Minibinder mutations against a Bacillales N-acetylmuramoyl-L-alanine amidase

A glutamate on one strand of the target met two neighbouring binder side chains at once, in a site otherwise made largely of loops. The target was a Bacillales N-acetylmuramoyl-L-alanine amidase, or possibly one domain of it, an enzyme that cleaves bacterial cell wall peptidoglycan. The starting design, a 67-residue minibinder, approached it mainly through helices 1 and 4. All structures were predicted, and every change in binding was a computational model's judgement of them, not a measurement.

Target sequence: MQRIYIDPGHGGRDTGAIGYGLVEKEIALDIGLKMSIYLRDNFVGMYRRMSRTDDTFVDLQTRTNDANSWGADVFVSIHVNAFDGSARGFETFIHDSNPTWARALQSIMHPLIFEGVQNFDALTPNRGQKMANFHVLRESQANTILTENLFIDHDSDAALLRDPNFISALAAEHAEGVANFLGLTRTS

Starting design: MDEAFARLAFSPGVSPEEYLRLVAEYEGLDPETLRRLAEAYRRYPEEVRLLIKQGYPAEEVIEALRR

A model of the two together, with the target as the first chain:
Amino acid sequence: MQRIYIDPGHGGRDTGAIGYGLVEKEIALDIGLKMSIYLRDNFVGMYRRMSRTDDTFVDLQTRTNDANSWGADVFVSIHVNAFDGSARGFETFIHDSNPTWARALQSIMHPLIFEGVQNFDALTPNRGQKMANFHVLRESQANTILTENLFIDHDSDAALLRDPNFISALAAEHAEGVANFLGLTRTS
Amino acid sequence: MDEAFARLAFSPGVSPEEYLRLVAEYEGLDPETLRRLAEAYRRYPEEVRLLIKQGYPAEEVIEALRR
Repeated sequence: MQRIYIDPGHGGRDTGAIGYGLVEKEIALDIGLKMSIYLRDNFVGMYRRMSRTDDTFVDLQTRTNDANSWGADVFVSIHVNAFDGSARGFETFIHDSNPTWARALQSIMHPLIFEGVQNFDALTPNRGQKMANFHVLRESQANTILTENLFIDHDSDAALLRDPNFISALAAEHAEGVANFLGLTRTS
Repeated sequence: MDEAFARLAFSPGVSPEEYLRLVAEYEGLDPETLRRLAEAYRRYPEEVRLLIKQGYPAEEVIEALRR
């Protein structure tokens, strides 16, 4: 049985980024919850666990300790990007060490999610598959990806993030990507 | 990150100088740390903002981008 850890970023007192009346912690949770439900409804052969399922603050160490103690095979951290209002688009990160299986996870998830984004707005930039030394990427023992789902402080991206159909599509593609990577059996 | 900081820092068109001032106020940075963060910002502005959003204190951001 595969163990999928879903990590909606921020929460509680940590709002994450804010733009155009949207709040990162709320969008990340919405995507994460919908991803979890989509996996439950469409696949078998896995267990799901989330760092949070409500508006609760969970520090970075607690997120990775929980996933590691549980024995997560995949860790998906969900975020929304921000800059100075001038940037937009989709990007994902794995750890700087370029781990073989995390790279494989990223190579499946990134194009799949990005294709789903383009169905709503073909002009959305593909900012690329990247590496970074973020805590969850470094400290998680699982194959770990962090997704930055458009820029909350760019008007075109914020318009997409406000659309519940877009959020549902994002969540579905996160789930499909993980399921593809793990080779999960689809429900009949 | 604090909601008040987030609302100010992610306003469209916030200048580099204003952003750095907000970070310095939010974290209570001394002048030398602020100067080093400003140097990192000039070279890697998107990376600095992303790392701050992810919750890294300025000193860790500076160290992560040295190279």

Each variant carried one binder mutation and was compared with the working design, the best one up to that point.

The first mutation was K53→R in helix 4. The lysine formed salt bridges with target E24 and E148, hydrogen-bonded to the V80 backbone and packed against A17 and N81. Computed binding went down sharply, and the variant had no reliable placement on the target. Arginine keeps the charge, so its broader tip may have been the difficulty.

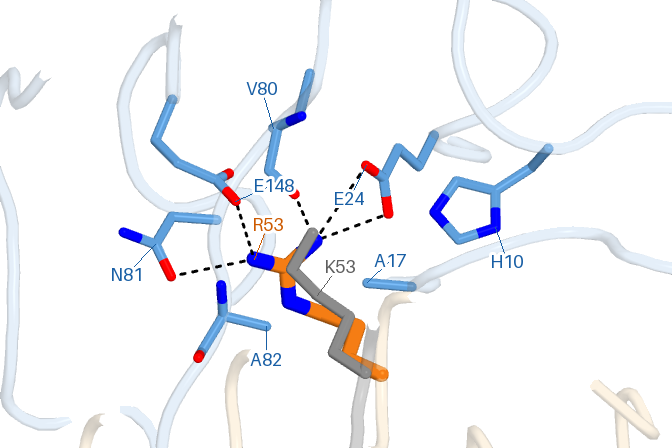
Binder K53→R near target E24, V80 and E148, with the old side chain gray, the new one orange and target residues blue. Only one of the repeated predictions is pictured each time, with dashes for its possible hydrogen bonds; the text goes by what most predictions agree on, which may be fewer bonds.

E3→G removed a helix 1 side chain that rested on target T15. This was predicted to weaken binding greatly, and the model could not settle on a bound arrangement. Besides giving up the contact, glycine may have loosened the start of the helix.

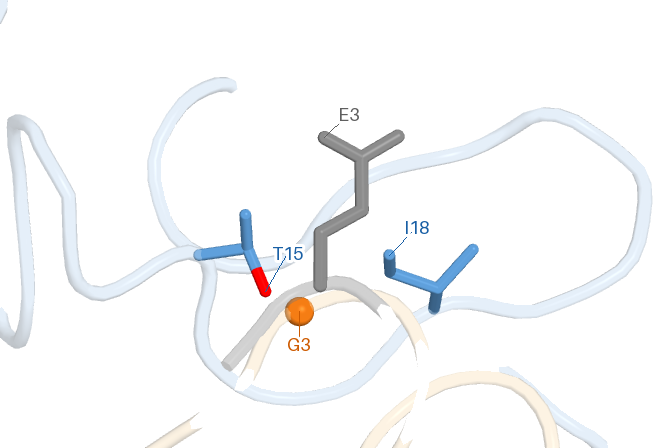
Binder E3→G, overlaid on the earlier design's pose, with target T15 and I18.

A9→M, also in helix 1, replaced an alanine that had no consistent contact with the target. Predicted binding was essentially unchanged, and the mutation was not kept. The methionine found no steady partner either, which probably explained the indifference, although binder M1 stopped packing on target G16.

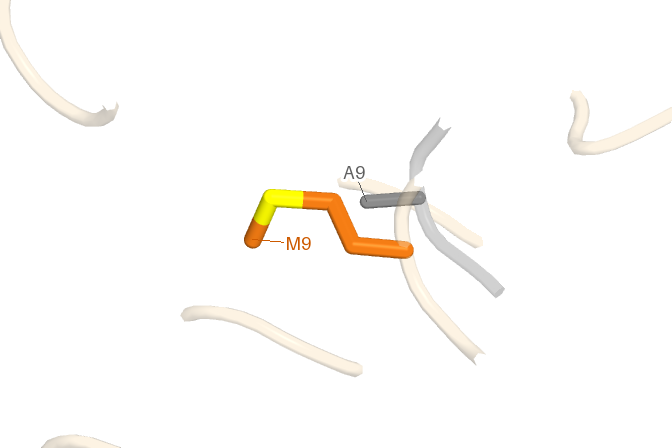
Binder A9→M, with no target residue close enough to be drawn.

In helix 4, R49→K exchanged an arginine that lay against target F83 and D84 and hydrogen-bonded to the F83 backbone. The calculation strongly disfavored it and gave no dependable pose. Charge alone seemed insufficient, perhaps because lysine lacks the flat guanidinium group that can both pack and donate hydrogen bonds.

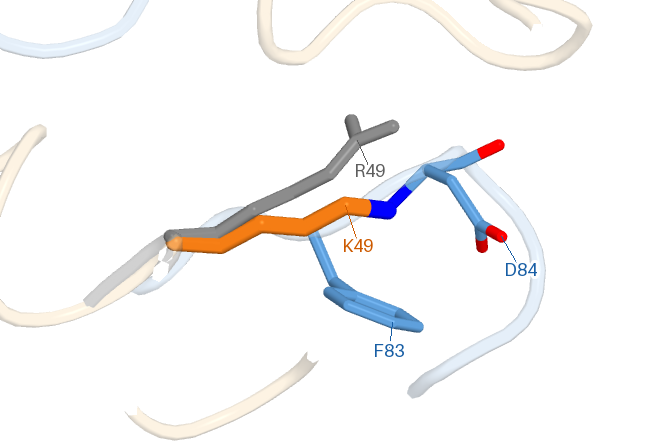
Binder R49→K, superimposed on the earlier design's pose, with target F83 and D84.

E46→N shortened and neutralized a helix 4 glutamate that packed on target F83 and formed a salt bridge with R127. The variant was far inferior by the score, and its position on the target was uncertain. Asparagine probably gave up the ion pair without the reach to gain anything in exchange.

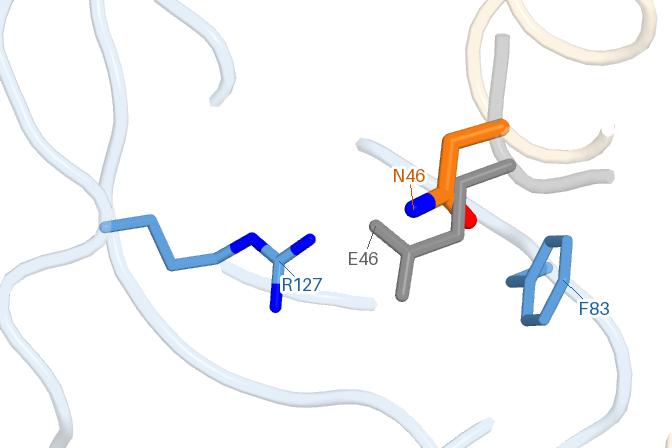
Binder E46→N beside target F83 and R127.

Q54→M altered a helix 4 glutamine that touched target F134 and hydrogen-bonded to E148. This variant was predicted to bind more tightly and became the working design. The methionine packed on target H79 in place of both earlier contacts. A flexible, nonpolar side chain may have suited this spot better than an amide, which is costly to strip of water.

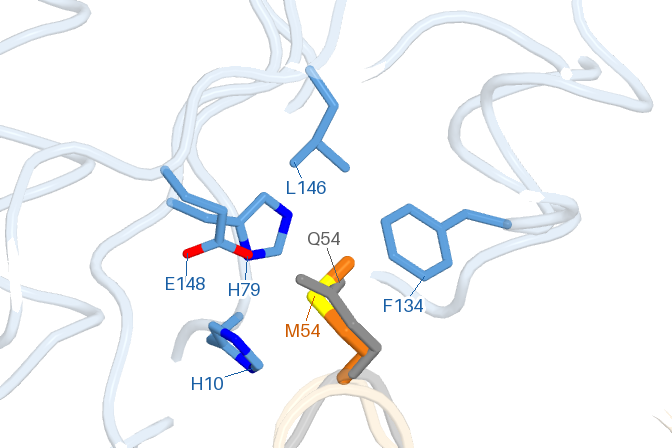
Binder Q54→M among target H79, F134, L146 and E148.

E46→F put an aromatic ring in place of the glutamate that contacted target F83 and R127. Computed binding went down, and the glutamate stayed. The ring packed on target N81, F83, E91 and F151, but the salt bridge was gone. It may have covered the polar groups of N81 and E91 without offering them a hydrogen bond.

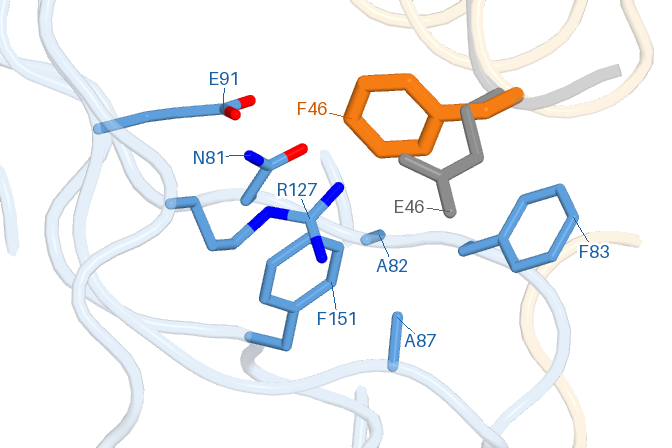
Binder E46→F with target N81, F83, E91, R127 and F151.

D2→V changed a loop residue just before helix 1 that only grazed target R13 and T15. The variant was predicted to bind much more weakly, and no trustworthy complex emerged. Such faint contacts did not explain the drop, though aspartate often caps the start of a helix and valine cannot.

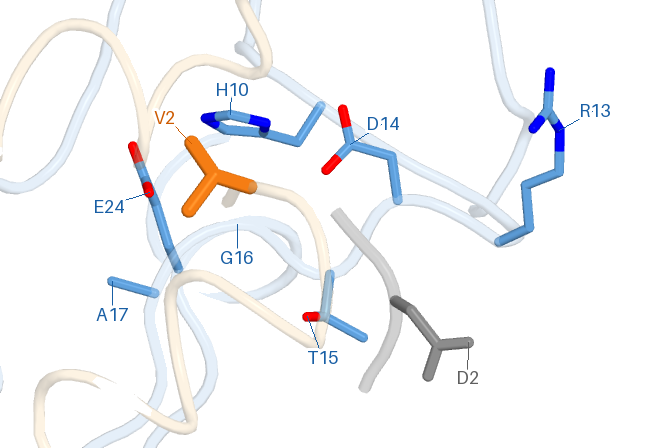
Binder D2→V, placed on the earlier design's pose, near target R13, D14 and T15.

E46→Y again replaced the glutamate that packed on target F83 and paired with R127. The calculation favored it, and it joined M54 in the working design. Tyrosine packed on the same four target residues as phenylalanine had and also hydrogen-bonded to N81 and E91. Since the two rings differ only by a hydroxyl, those bonds were the likely compensation for the lost salt bridge. Elsewhere, binder M54 gained packing on target F134, while binder K53 and Y56 lost packing on target E24 and L60, respectively.

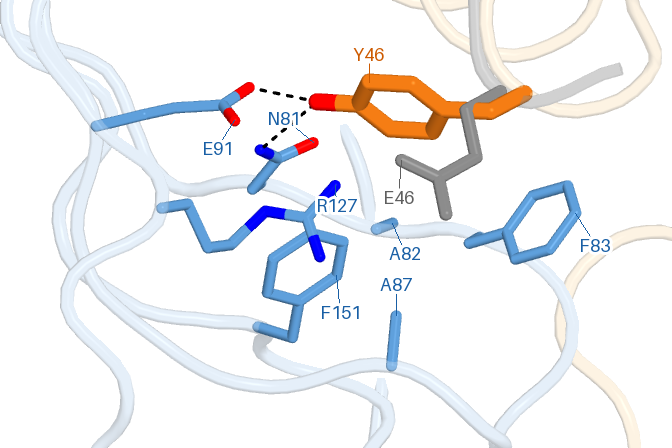
Binder E46→Y with target N81, F83, E91, R127 and F151.

A6→V enlarged a helix 1 alanine that sat against target I18. A large loss of binding was predicted. Valine touched both A17 and I18 of the target, and binder E3 also reached I18, but binder F10 lost its contact with A17. The branched side chain may have crowded a close fit and shifted the helix.

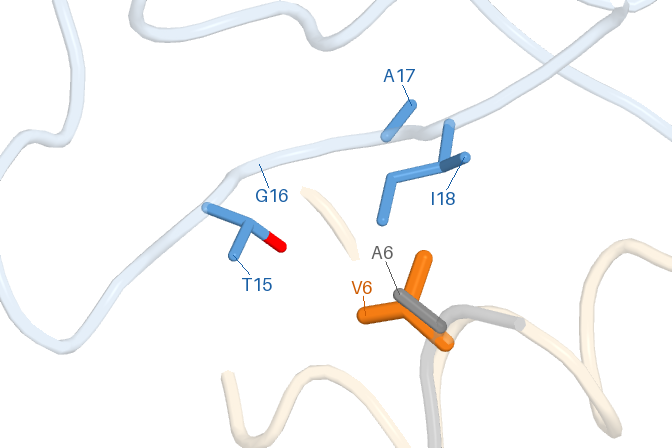
Binder A6→V against target T15, G16, A17 and I18.

Further along helix 1, F10→L replaced a ring that packed on target A17 and A82. The variant was inferior by the score. Leucine touched the same two residues, so the contacts alone did not account for the result. A smaller, nonplanar side chain may have covered them less well.

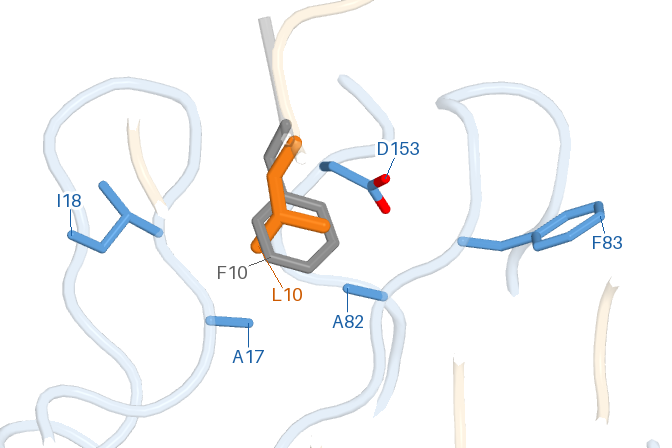
Binder F10→L near target A17, I18 and A82.

K53→R was then made in the design carrying Y46 and M54, where the lysine still contacted target A17, E24, V80, N81 and E148. It was predicted to weaken binding severely. This time a pose was obtained, in which arginine kept all those contacts and added a hydrogen bond to N81. The contacts therefore did not explain the loss, although a bulkier group could have made them only under strain.

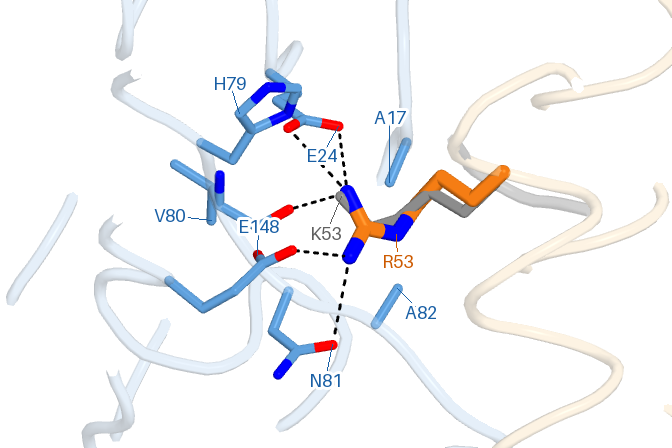
Binder K53→R among target E24, V80, N81 and E148.

L50→I moved the branch point of a helix 4 side chain that packed on target F93 and F134. Computed binding fell. Isoleucine kept both aromatic partners and also touched target E148. Branching next to the backbone may have fitted the rings less well, or brought nonpolar surface against the carboxylate.

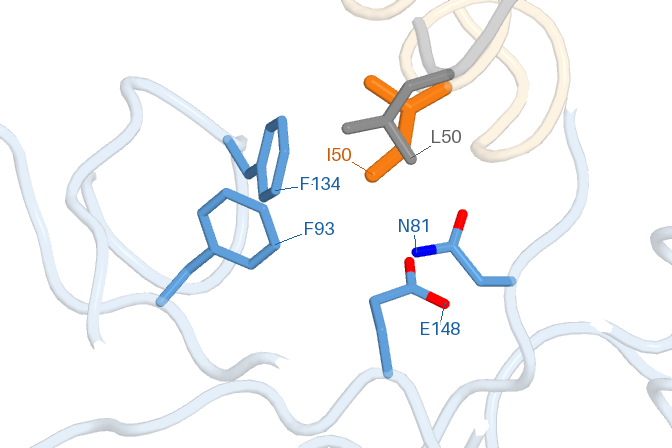
Binder L50→I with target N81, F93, F134 and E148.

F10→Y added a hydroxyl to the ring lying on target A17 and A82. This was predicted to strengthen binding, and Y10 was carried forward. The tyrosine retained both contacts and extended to target D153. No hydrogen bond was seen there, so the gain may have come from longer reach with a tip compatible with a polar neighbour.

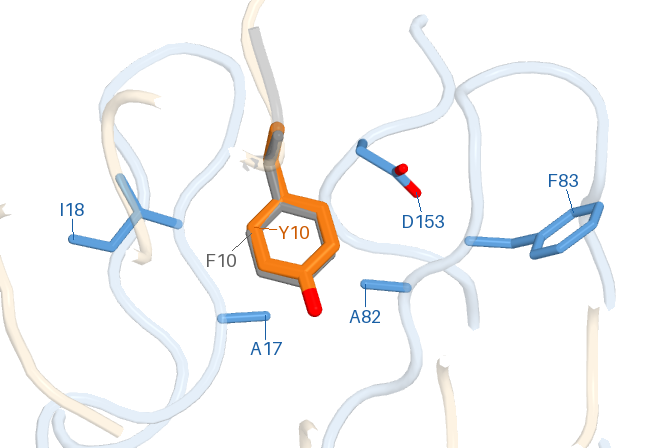
Binder F10→Y near target A17, A82 and D153.

Y10→A cut that side chain, which touched target A17, A82 and D153, down to a methyl group. The variant was far inferior by the score. Alanine lost all three contacts and touched only target I18. Together with the leucine result, this suggested that the position needed a large aromatic surface.

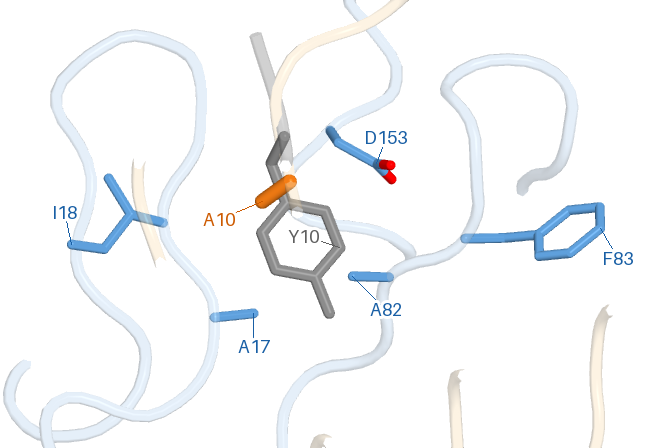
Binder Y10→A with target A17, I18, A82 and D153.

K53→L substituted a nonpolar residue for the lysine that bridged target E24 and E148 and bonded to the V80 backbone. Computed binding dropped steeply. Leucine packed on target G16, A17, N81 and A82 but made none of the polar interactions, probably leaving the two glutamates without a countercharge. Binder G13 gained a backbone hydrogen bond with target D84, while binder Y10 lost target A17 and D153.

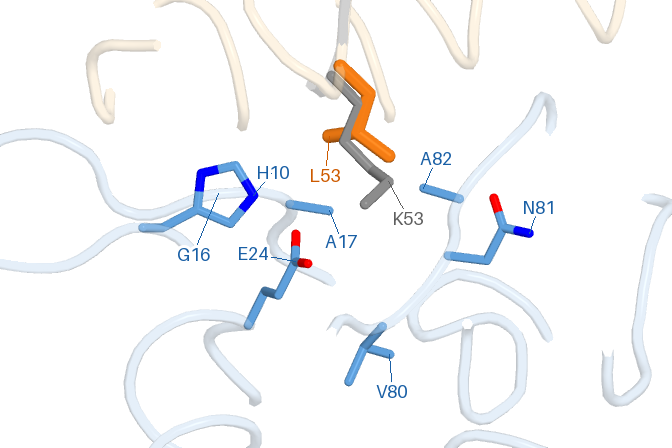
Binder K53→L near target G16, A17, E24, N81 and A82.

K53→D reversed the charge of the same lysine between target E24 and E148. The calculation heavily disfavored this variant. Aspartate made only a marginal contact with target H10, being presumably too short for the lysine's partners and repelled by the glutamates. Binder M54 picked up target L146, and binder Y10 lost target D153.

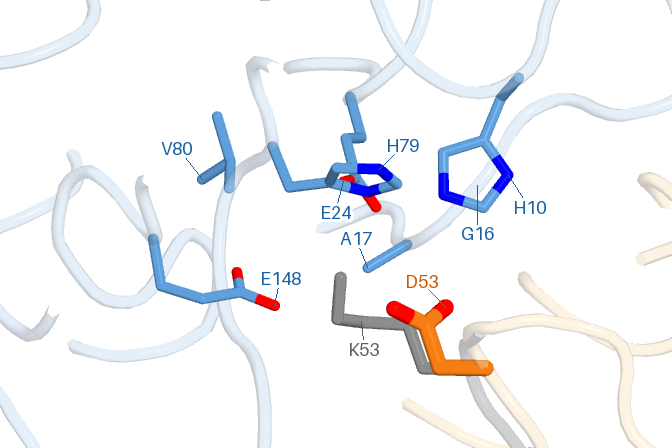
Binder K53→D with target H10, E24, V80 and E148.

The best design overall combined Q54→M, E46→Y and F10→Y. It was predicted to bind far more tightly than the starting design, and its interface was modelled with confidence.

Final design: MDEAFARLAYSPGVSPEEYLRLVAEYEGLDPETLRRLAEAYRRYPYEVRLLIKMGYPAEEVIEALRR

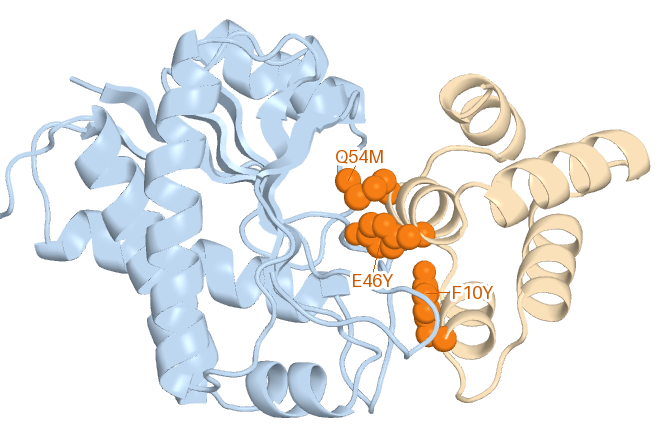
The final complex, with the target pale blue, the binder pale orange and the side chains that differ from the start as orange spheres.

Against this target, the predictions favored a helix 4 anchored by lysine at binder position 53, paired with target E24 and E148, and arginine at 49, along the target loop at F83 and D84. Around these, they favored leucine at 50 on target F93 and F134, methionine at 54 on target H79 and F134, and tyrosine at 46, whose hydroxyl could satisfy target N81 and E91. In helix 1 they favored a small residue at 6 against target I18 and an aromatic one at 10, preferably tyrosine, spanning target A17, A82 and D153. Binder M1, R7, P45, L51 and Y56 also made contacts but were never varied.

The changes to avoid, by the calculation, were swapping lysine and arginine at 49 or 53, removing or reversing the charge at 53, placing asparagine or phenylalanine at 46, and shrinking the ring at 10. Beta-branched residues at 2, 6 and 50 and glycine at 3 were also disfavored. Extra contacts were no guide on their own, as the favored mutations appeared to be those that matched both the shape and the polarity of their surroundings.